# Side-chain swaps in a nanobody against a Niabella acylphosphatase-like protein

The target was an acylphosphatase-like domain-containing protein from Niabella, possibly just one domain of it.

Target sequence: MITIEISIKGAPVHAAILEQLEQKARELSITGTLTRNSDGTSVLLSSGTEADVTNYVNWFENLSRQQGFRPEVKNIAFKAFYKFSVS

Starting nanobody, with both chains numbered sequentially: QVQLQESGGGLVMTGGSLRLSCAVSGRTDSINIVAWFRQAPGKEREFVSGMLWSYELTYSADSVKDRFTISRDKTKNTVYLQMNSLKPEDTAVYYCAAAEYDDDPSTPIEEQKYYWGQGTQVTVSS

Modelled complex:
């Protein structure tokens, strides 16, 4: 089990993109949070198996190129979540 | 346009170790994933281990995840597969593979469209 922190800059994360993030997280058994800040940045925390998180991050990288996001990705200490939540 | 050259295969005894190398050349700025696959005689090619190129985020198939490690040397554009505690079941041709970014990214890493190297033989004897 691992946790990856993704800092999203460059463009806002709109409602349709939030739905895609949630649906893909459910598909890959990803738990975590997406927090949207008032300055237009967002922080995505993703927890799961190495395989599931790696596939989620790969999917997100390709989405980011389409949306103009500038993601910064780092491993952090594992953090358990009950579900994937948006705030 | 992307070229992959494997090396480091050979004959090794059960319980031994071997390190495979893959030199990645050509147009590497579009590479998203580098992975190792293997194909044993009479079997389908199967995923072994993969790496997201930009983040060095990795995972391996369950059958090898405690014994095999993928890594890279950014200074040489070289990817490695360290294989420890080798078993006769690991005997196969090992292929290095690379995938470019995809505009419609729903495909799992092991099912991406890869450019393939020529392969290197690994034989594990009893």
């Amino acid at each position: 089990m691992i946790t990856i922190e993704i800092s999203i800059k460059g463009a806002p994360v709109h409602a349709a993109i939030l739905e895609q993030l949630e649906q893909k997280a459910r598909e890959l058994s990803i738990t975590g949070t997406l927090t949207r800040n008032s300055d237009g940045t967002s922080v995505l925390l993703s927890s799961g198996t190495e395989a599931d998180v790696t596939n989620y991050v790969n999917w997100f990288e390709n989405l980011s190129r389409q949306q103009g996001f500038r993601p910064e990705v780092k491993n952090i200490a594992f953090k358990a979540f009950y579900k994937f939540s948006v705030s | 346009q992307v070229q992959l050259q494997e090396s480091g295969g050979g004959l090794v005894m059960t319980g031994g170790s071997l390190r495979l190398s893959c030199a990645v050349s050509g147009r590497t700025d579009s590479i998203n994933i580098v992975a190792w696959f293997r194909q044993a005689p009479g079997k389908e090619r199967e995923f072994v281990s993969g790496m997201l190129w930009s983040y060095e985020l990795t995972y391996s198939a369950d059958s090898v995840k405690d014994r095999f490690t993928i890594s890279r040397d950014k200074t040489k554009n070289t990817v490695y597969l360290q294989m420890n505690s080798l078993k006769p079941e690991d005997t196969a041709v090992y292929y290095c593979a690379a995938a470019e970014y995809d505009d419609d990214p729903s495909t799992p890493i092991e099912e991406q469209k890869y450019y393939w190297g020529q392969g290197t033989q690994v034989t594990v004897s009893s």

The structures and binding effects described here may be plausible, but all were computed and none was measured.

## Candidate 1

Predicted effect on affinity, Tyr101 to Phe with Gln112 to Arg in the binder's CDR3: beneficial. Phe101 lay against target Glu61 and Arg65 as the tyrosine had, so the hydroxyl seemed dispensable. Gln112 had grazed target Asn58, and arginine also brushed Asn62. Elsewhere, binder Asn32 and Ser54 gained hydrogen bonds to target Glu61. Neither swap could be credited alone, and both entered the template, meaning the best design so far.

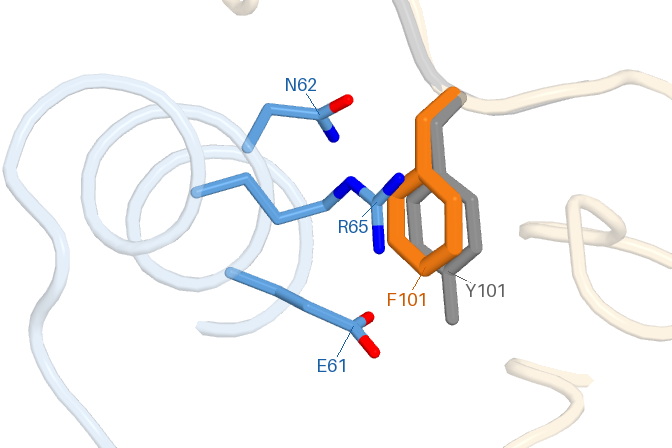
Tyr101 to Phe, with the old side chain gray, the new one orange, and target Glu61, Asn62 and Arg65 blue. These views use one predicted model apiece and draw its polar contacts as dashes; the description keeps to bonds found in a majority of the models.

## Candidate 2

Note re Tyr55 to Lys with Pro105 to Ile: predicted affinity fell sharply. In the template, Tyr55 of CDR2 covered target Val57, Glu61 and Val73, while Pro105 of CDR3 rested on target Trp59 and Asn62. The variant could not be placed reliably on the target. Losing either the aromatic cover over two valines or proline's backbone restraint could have been responsible.

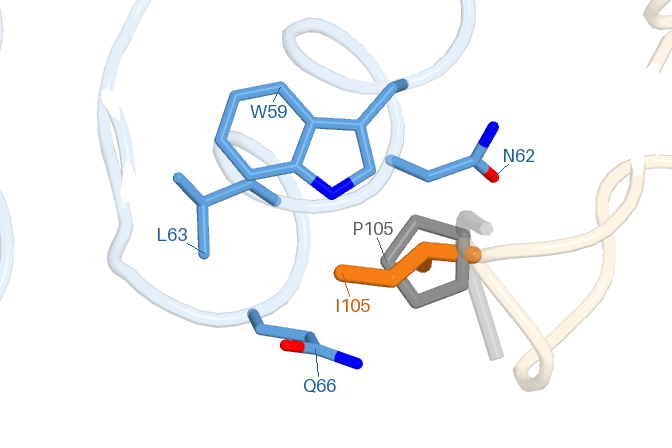
Pro105 to Ile, beside target Trp59, Asn62, Leu63 and Gln66.

## Candidate 3

With Asn32 swapped to Phe, the binder was expected to bind much less strongly. This CDR1 asparagine had hydrogen-bonded to target Asn58, Glu61 and Asn62, and no dependable complex emerged without it. A phenyl ring can neither donate nor accept those bonds, so it probably suited this polar patch poorly.

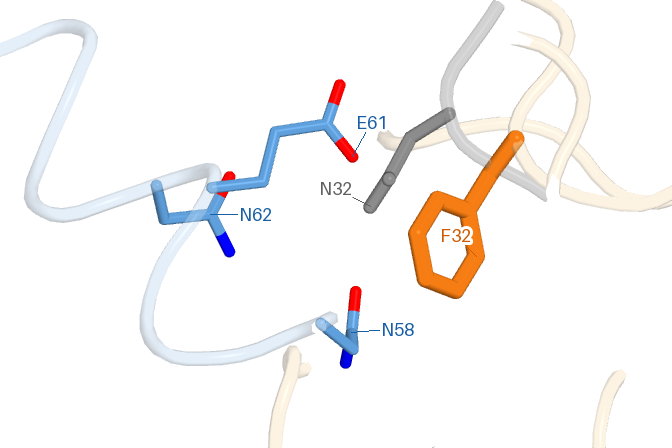
Asn32 to Phe, beside target Asn58, Glu61 and Asn62.

## Candidate 4

Modelled effect on affinity, Pro105 to Asn with Arg112 to Gly: strongly detrimental. The proline had sat against target Trp59 and Asn62, and the arginine had skimmed target Asn58 and Asn62. The new binding geometry was uncertain. Both swaps allow more backbone freedom, which may have loosened CDR3.

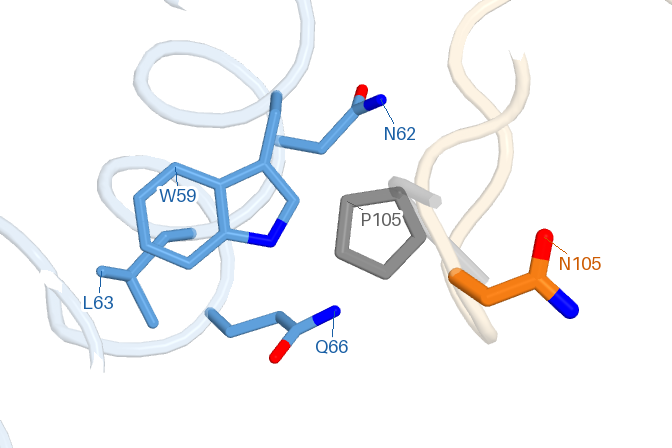
Pro105 to Asn, near target Trp59, Asn62, Leu63 and Gln66.

## Candidate 5

Note re Ser106 to Gly: predicted affinity improved. This CDR3 position made only glancing contact with target Lys24 and Trp59 before and after, but over in CDR2, binder Tyr59 gained a hydrogen bond to target Asn55. Glycine can adopt backbone angles that are awkward for serine, perhaps letting the nanobody settle a little differently. Gly106 joined the template.

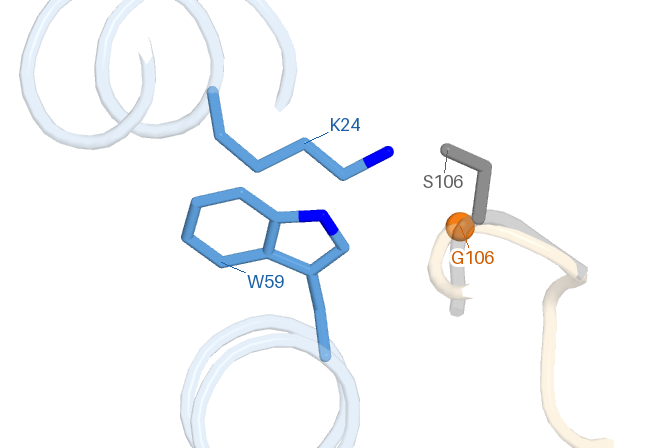
Ser106 to Gly, near target Lys24 and Trp59.

## Candidate 6

Once Arg112 was changed to Ser, the binder was predicted to hold the target far less tightly. Arginine had only brushed target Asn58 and Asn62, yet the serine variant had no convincing placement. Such light contacts did not explain so large a loss, though arginine's length or charge may have supported the loop.

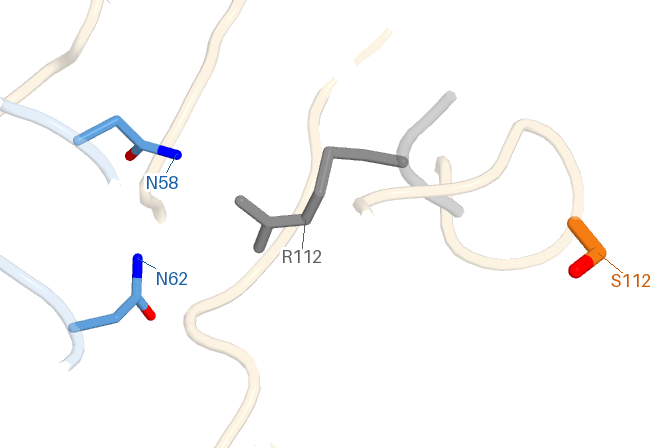
Arg112 to Ser, overlaid on the earlier design's pose, with target Asn58 and Asn62.

## Candidate 7

Computed effect on affinity, Tyr59 to Asp: heavily detrimental. The tyrosine had lain across target Glu50, Ala51 and Thr54 and hydrogen-bonded to Asn55. Aspartate kept only the Ala51 and Thr54 contacts, and a new hydrogen bond from binder Thr58 to target Glu50 did not compensate. Shorter reach was a likely cause, possibly worsened by placing a negative charge near that glutamate.

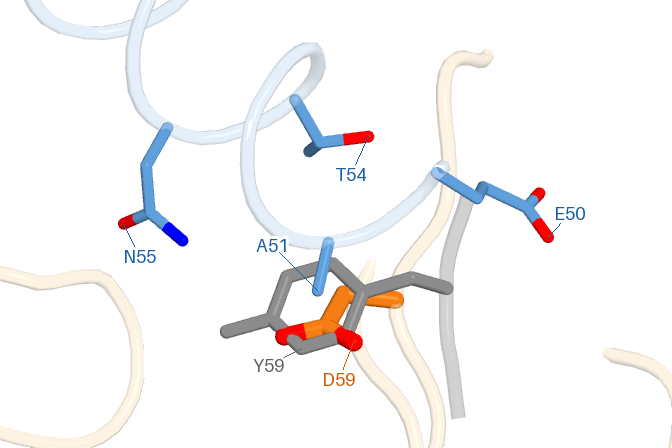
Tyr59 to Asp, with target Glu50, Ala51, Thr54 and Asn55.

## Candidate 8

Note re Tyr59 to Pro with Phe101 to Met: modelled affinity weakened greatly. One ring had covered target Glu50, Ala51 and Thr54, the other target Glu61 and Arg65, and no trustworthy arrangement was found without them. Proline also lacked the hydroxyl for bonding to target Asn55 and may have distorted the CDR2 backbone.

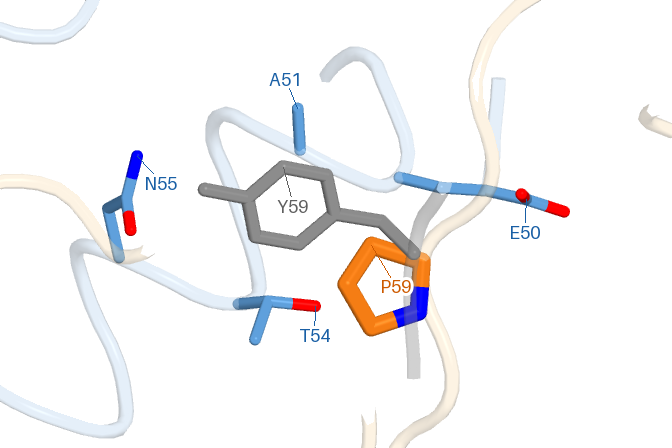
Tyr59 to Pro, with target Glu50, Ala51, Thr54 and Asn55.

## Candidate 9

Given Leu57 to Phe and Asp103 to Glu, the binder was expected to bind far more weakly. Leu57 of CDR2 had nestled against target Ile4, Thr54 and Val57, and Asp103 of CDR3 had a backbone hydrogen bond with target Gln66. The variant's position was unresolved. Glutamate could in principle keep a backbone bond, which made crowding by the ring a reasonable but untested suspect.

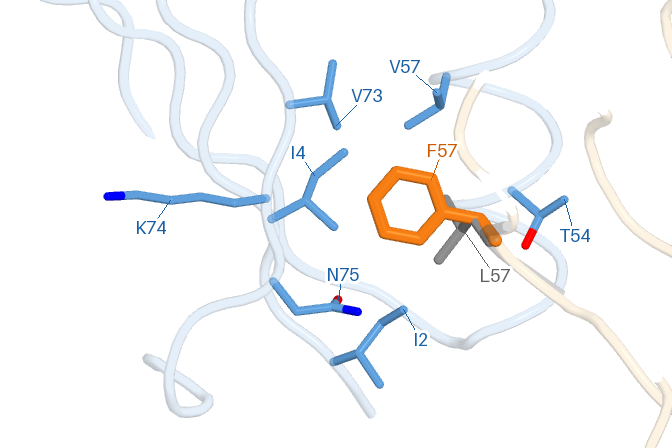
Leu57 to Phe, among target residues including Ile4, Thr54, Val57 and Val73.

## Candidate 10

Expected effect on affinity, Leu52 to Phe with Gly106 to Tyr: severely detrimental. Leu52 of CDR2 had fitted against Thr54, Val57 and Asn58 on the target helix, while Gly106 lay just within reach of target Lys24 and Trp59. No reliable complex was obtained. Both swaps added bulk, and either might have held the surfaces apart.

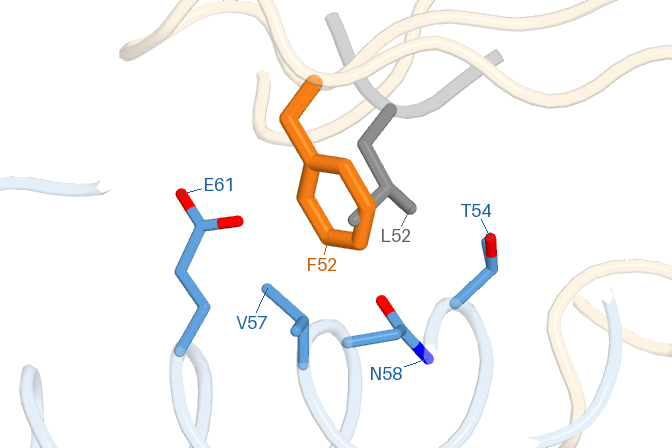
Leu52 to Phe, beside target Thr54, Val57, Asn58 and Glu61.

## Candidate 11

Note re Phe101 to Val with Asp102 to Glu: computed affinity dropped steeply. Phe101 had leaned on target Glu61 and Arg65, and Asp102 had shared a backbone hydrogen bond with target Asn62. The new contacts could not be established. Valine may have been too short to cover those long target side chains, though the longer acid could also have disturbed CDR3.

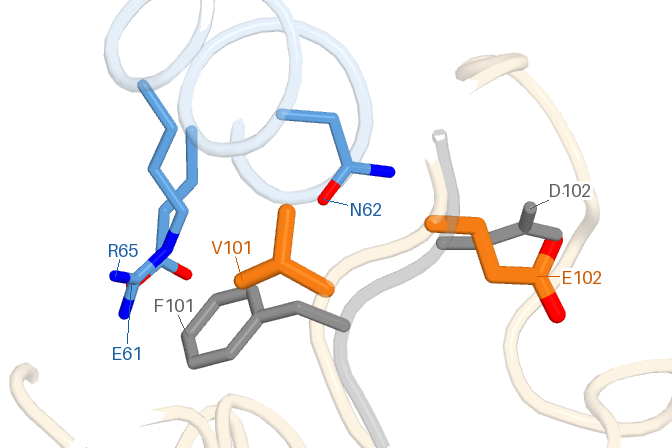
Phe101 to Val and Asp102 to Glu, with target Glu61, Asn62 and Arg65.

## Candidate 12

With Tyr59 swapped to Phe, the binder was predicted to bind much less strongly. The ring that had covered target Glu50, Ala51 and Thr54 remained, yet the variant found no clear binding mode. Only the hydroxyl was gone, which pointed to the hydrogen bond with target Asn55. The same swap had been tolerated at binder position 101, where the tyrosine only provided packing.

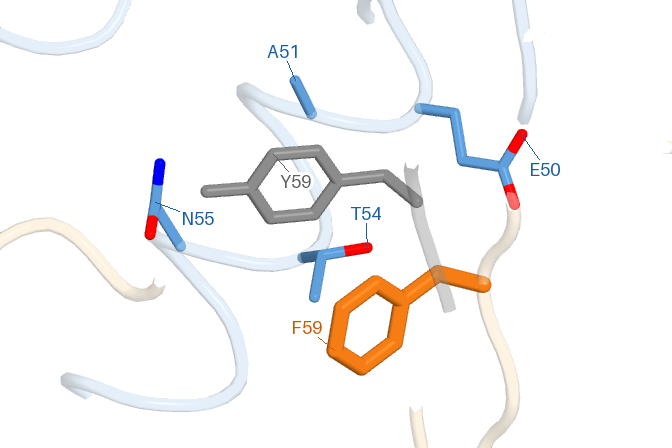
Tyr59 to Phe, beside target Glu50, Ala51, Thr54 and Asn55.

## Candidate 13

Predicted effect on affinity, Phe101 to Met with Arg112 to Lys: very detrimental. The template's ring had met target Glu61 and Arg65, and its arginine had grazed target Asn58 and Asn62, but the variant could not be positioned with confidence. Hydrophobicity and charge were preserved, so the flat shape of the ring or of the guanidinium group may have mattered.

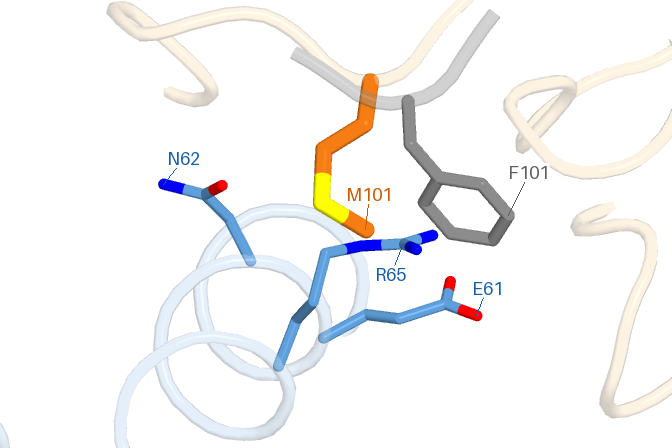
Phe101 to Met, near target Glu61, Asn62 and Arg65.

## Candidate 14

Note re Tyr55 to Gln: expected affinity weakened greatly. Tyrosine had spanned target Val57, Glu61 and Val73, bridging a helix and a strand, whereas glutamine reached only Val73. Binder Tyr59 also lost its hydrogen bond to target Asn55. A flexible amide was apparently a poor substitute for a broad ring on this partly hydrophobic surface.

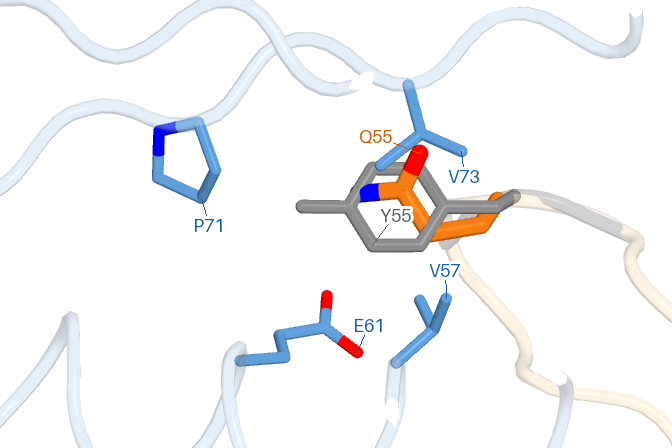
Tyr55 to Gln, with target Val57, Glu61, Pro71 and Val73.

## Candidate 15

Carrying Tyr55 to Val and Phe101 to Val, the binder was modelled as binding far less tightly. Between them, the rings had covered target Val57, Glu61, Arg65 and Val73, and the double valine variant had no credible placement. Hydrophobic character without aromatic reach seemed insufficient at one or both sites.

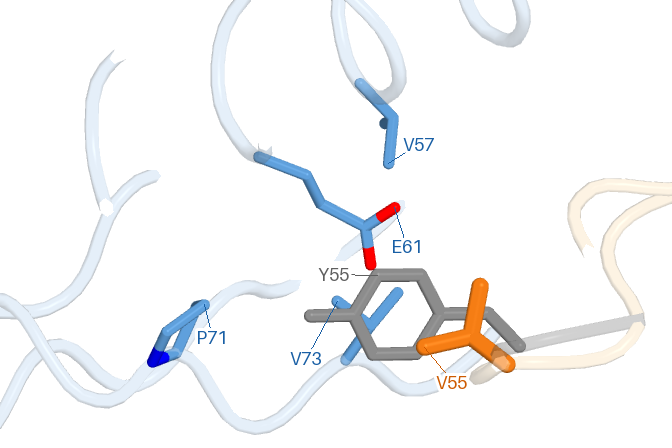
Tyr55 to Val, with target Val57, Glu61, Pro71 and Val73.

## Candidate 16

Computed effect on affinity, Ser54 to Thr with Pro108 to Ser: beneficial. In CDR2, Ser54's hydrogen bond to target Glu61 gave way to a faint contact, while CDR3 position 108 still only skimmed target Asn55. However, binder Ile33 and Ile109 both picked up packing against target Asn58, which may have outweighed the lost bond. The swaps were not tested separately, and both entered the template.

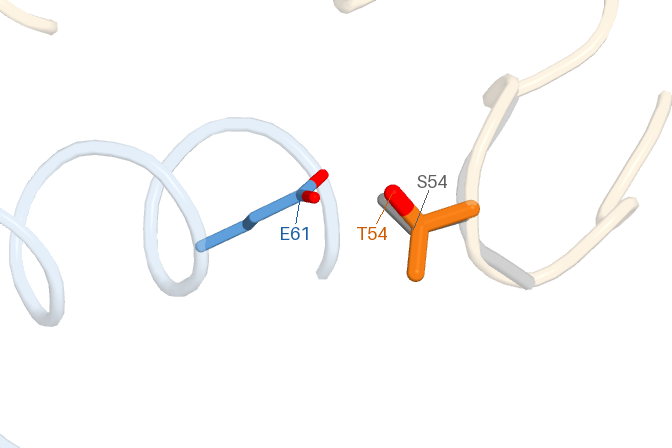
Binder Ser54 to Thr, beside target Glu61.

## Candidate 17

Note re Asn32 to Trp with Phe101 to Gln: predicted affinity fell a long way. Of Asn32's hydrogen bonds to target Asn58, Glu61 and Asn62, tryptophan kept only the first, while resting against Glu61. Gln101 hydrogen-bonded to target Glu61 and Arg65 but retained the old ring's packing only on Arg65.

Elsewhere, binder Tyr55 gained a hydrogen bond to target Glu61, binder Asp103 a salt bridge to target Arg65, and binder Thr107 a backbone bond to target Asn58. Meanwhile, binder Ile33 and Pro105 lost their packing on target Asn58 and Gln66, respectively, and binder Tyr59 lost its bond to target Asn55. The new polar links, which must compete with water, probably could not repay those losses.

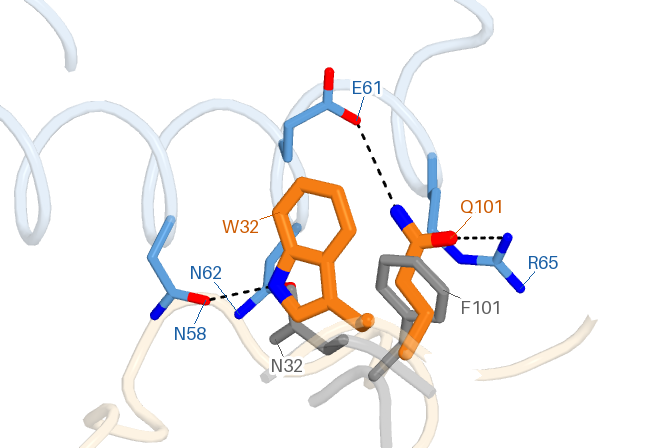
Asn32 to Trp and Phe101 to Gln, with target Asn58, Glu61, Asn62 and Arg65.

## Candidate 18

After Asn32 to Leu and Pro105 to Phe, the binder was expected to bind much more weakly. Asn32 had bonded to target Asn58, Glu61 and Asn62, and Pro105 in this template lay against target Asn62 and Gln66. No dependable geometry emerged. Leucine roughly matches asparagine's size but lacks its polar groups, and phenylalanine may have crowded or reshaped CDR3.

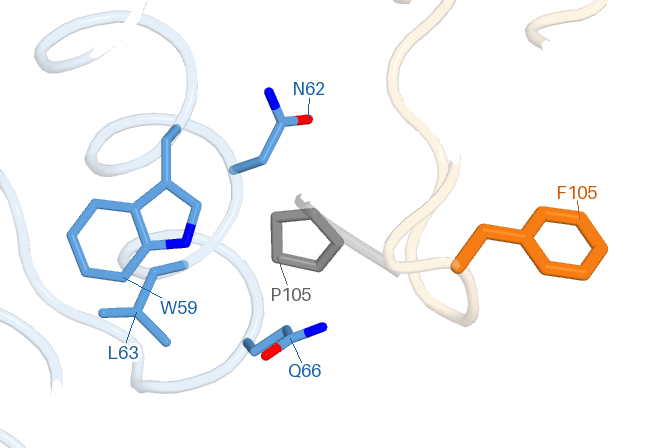
Pro105 to Phe, overlaid on the earlier design's pose, with target Trp59, Asn62, Leu63 and Gln66.

## Candidate 19

Modelled effect on affinity, Leu52 to Val with Tyr59 to Asn: strongly detrimental. Leu52 had touched target Thr54, Val57 and Asn58, but valine reached only Asn58. Asn59 held on to target Ala51 and Thr54 while losing Glu50 and the bond to Asn55.

Binder Thr107 found new contacts with target Glu27 and Leu28, but binder Pro105 lost its packing on target Gln66, as did binder Ile109 on target Thr54 and Asn55. The smaller side chains seemingly let the nanobody shift on the helix.

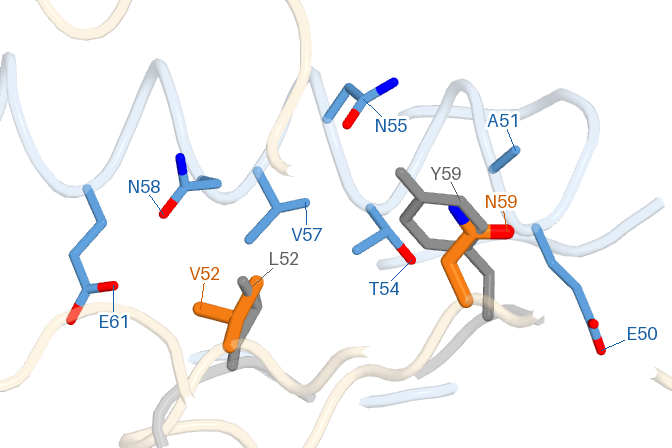
Tyr59 to Asn and Leu52 to Val, with target residues including Glu50, Thr54, Asn55, Val57 and Asn58.

## The best design and what the target wants

Candidate 16 was the best overall, with far better predicted binding than the start. It carried Ser54 to Thr, Tyr101 to Phe, Ser106 to Gly, Pro108 to Ser and Gln112 to Arg.

Final sequence: QVQLQESGGGLVMTGGSLRLSCAVSGRTDSINIVAWFRQAPGKEREFVSGMLWTYELTYSADSVKDRFTISRDKTKNTVYLQMNSLKPEDTAVYYCAAAEFDDDPGTSIEERKYYWGQGTQVTVSS

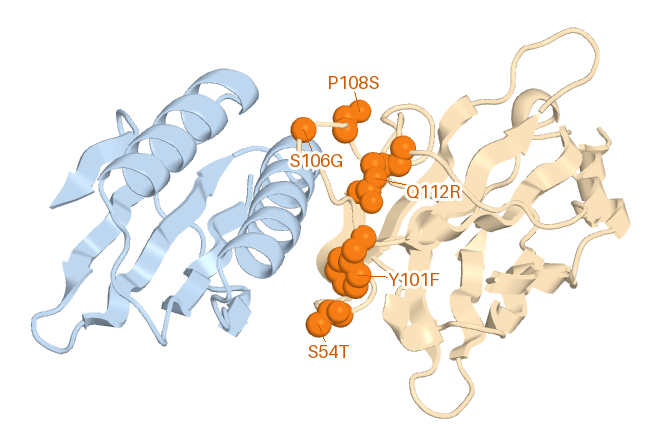
The final complex, with the target pale blue, the binder pale orange and side chains changed from the start as orange spheres.

The predictions favored a binder that followed the target's helical surface from Glu50 to Gln66. In CDR2, that meant leucines at 52 and 57 around target Val57, an aromatic Tyr55 reaching target Glu61 and Val73, and Tyr59 with its hydroxyl available to target Asn55. In CDR1, a small polar Asn32 bonded to target Asn58, Glu61 and Asn62, with Ile33 packed alongside.

In CDR3, they favored Phe101 against target Glu61 and Arg65, backbone bonds from positions 102 and 103, Pro105 against target Asn62 and Gln66, and Ile109 over target Thr54, Asn55 and Asn58. Glycine was preferred to serine at binder position 106, and arginine to serine at 112, despite their light contacts.

Predicted gains came from swaps at the margins or ones that largely preserved side-chain shape. The predictions argued against removing the binder's interface rings, making Asn32 hydrophobic, resizing the leucines or replacing Pro105, although the leucines, Pro105 and Phe101 were only ever changed alongside another residue.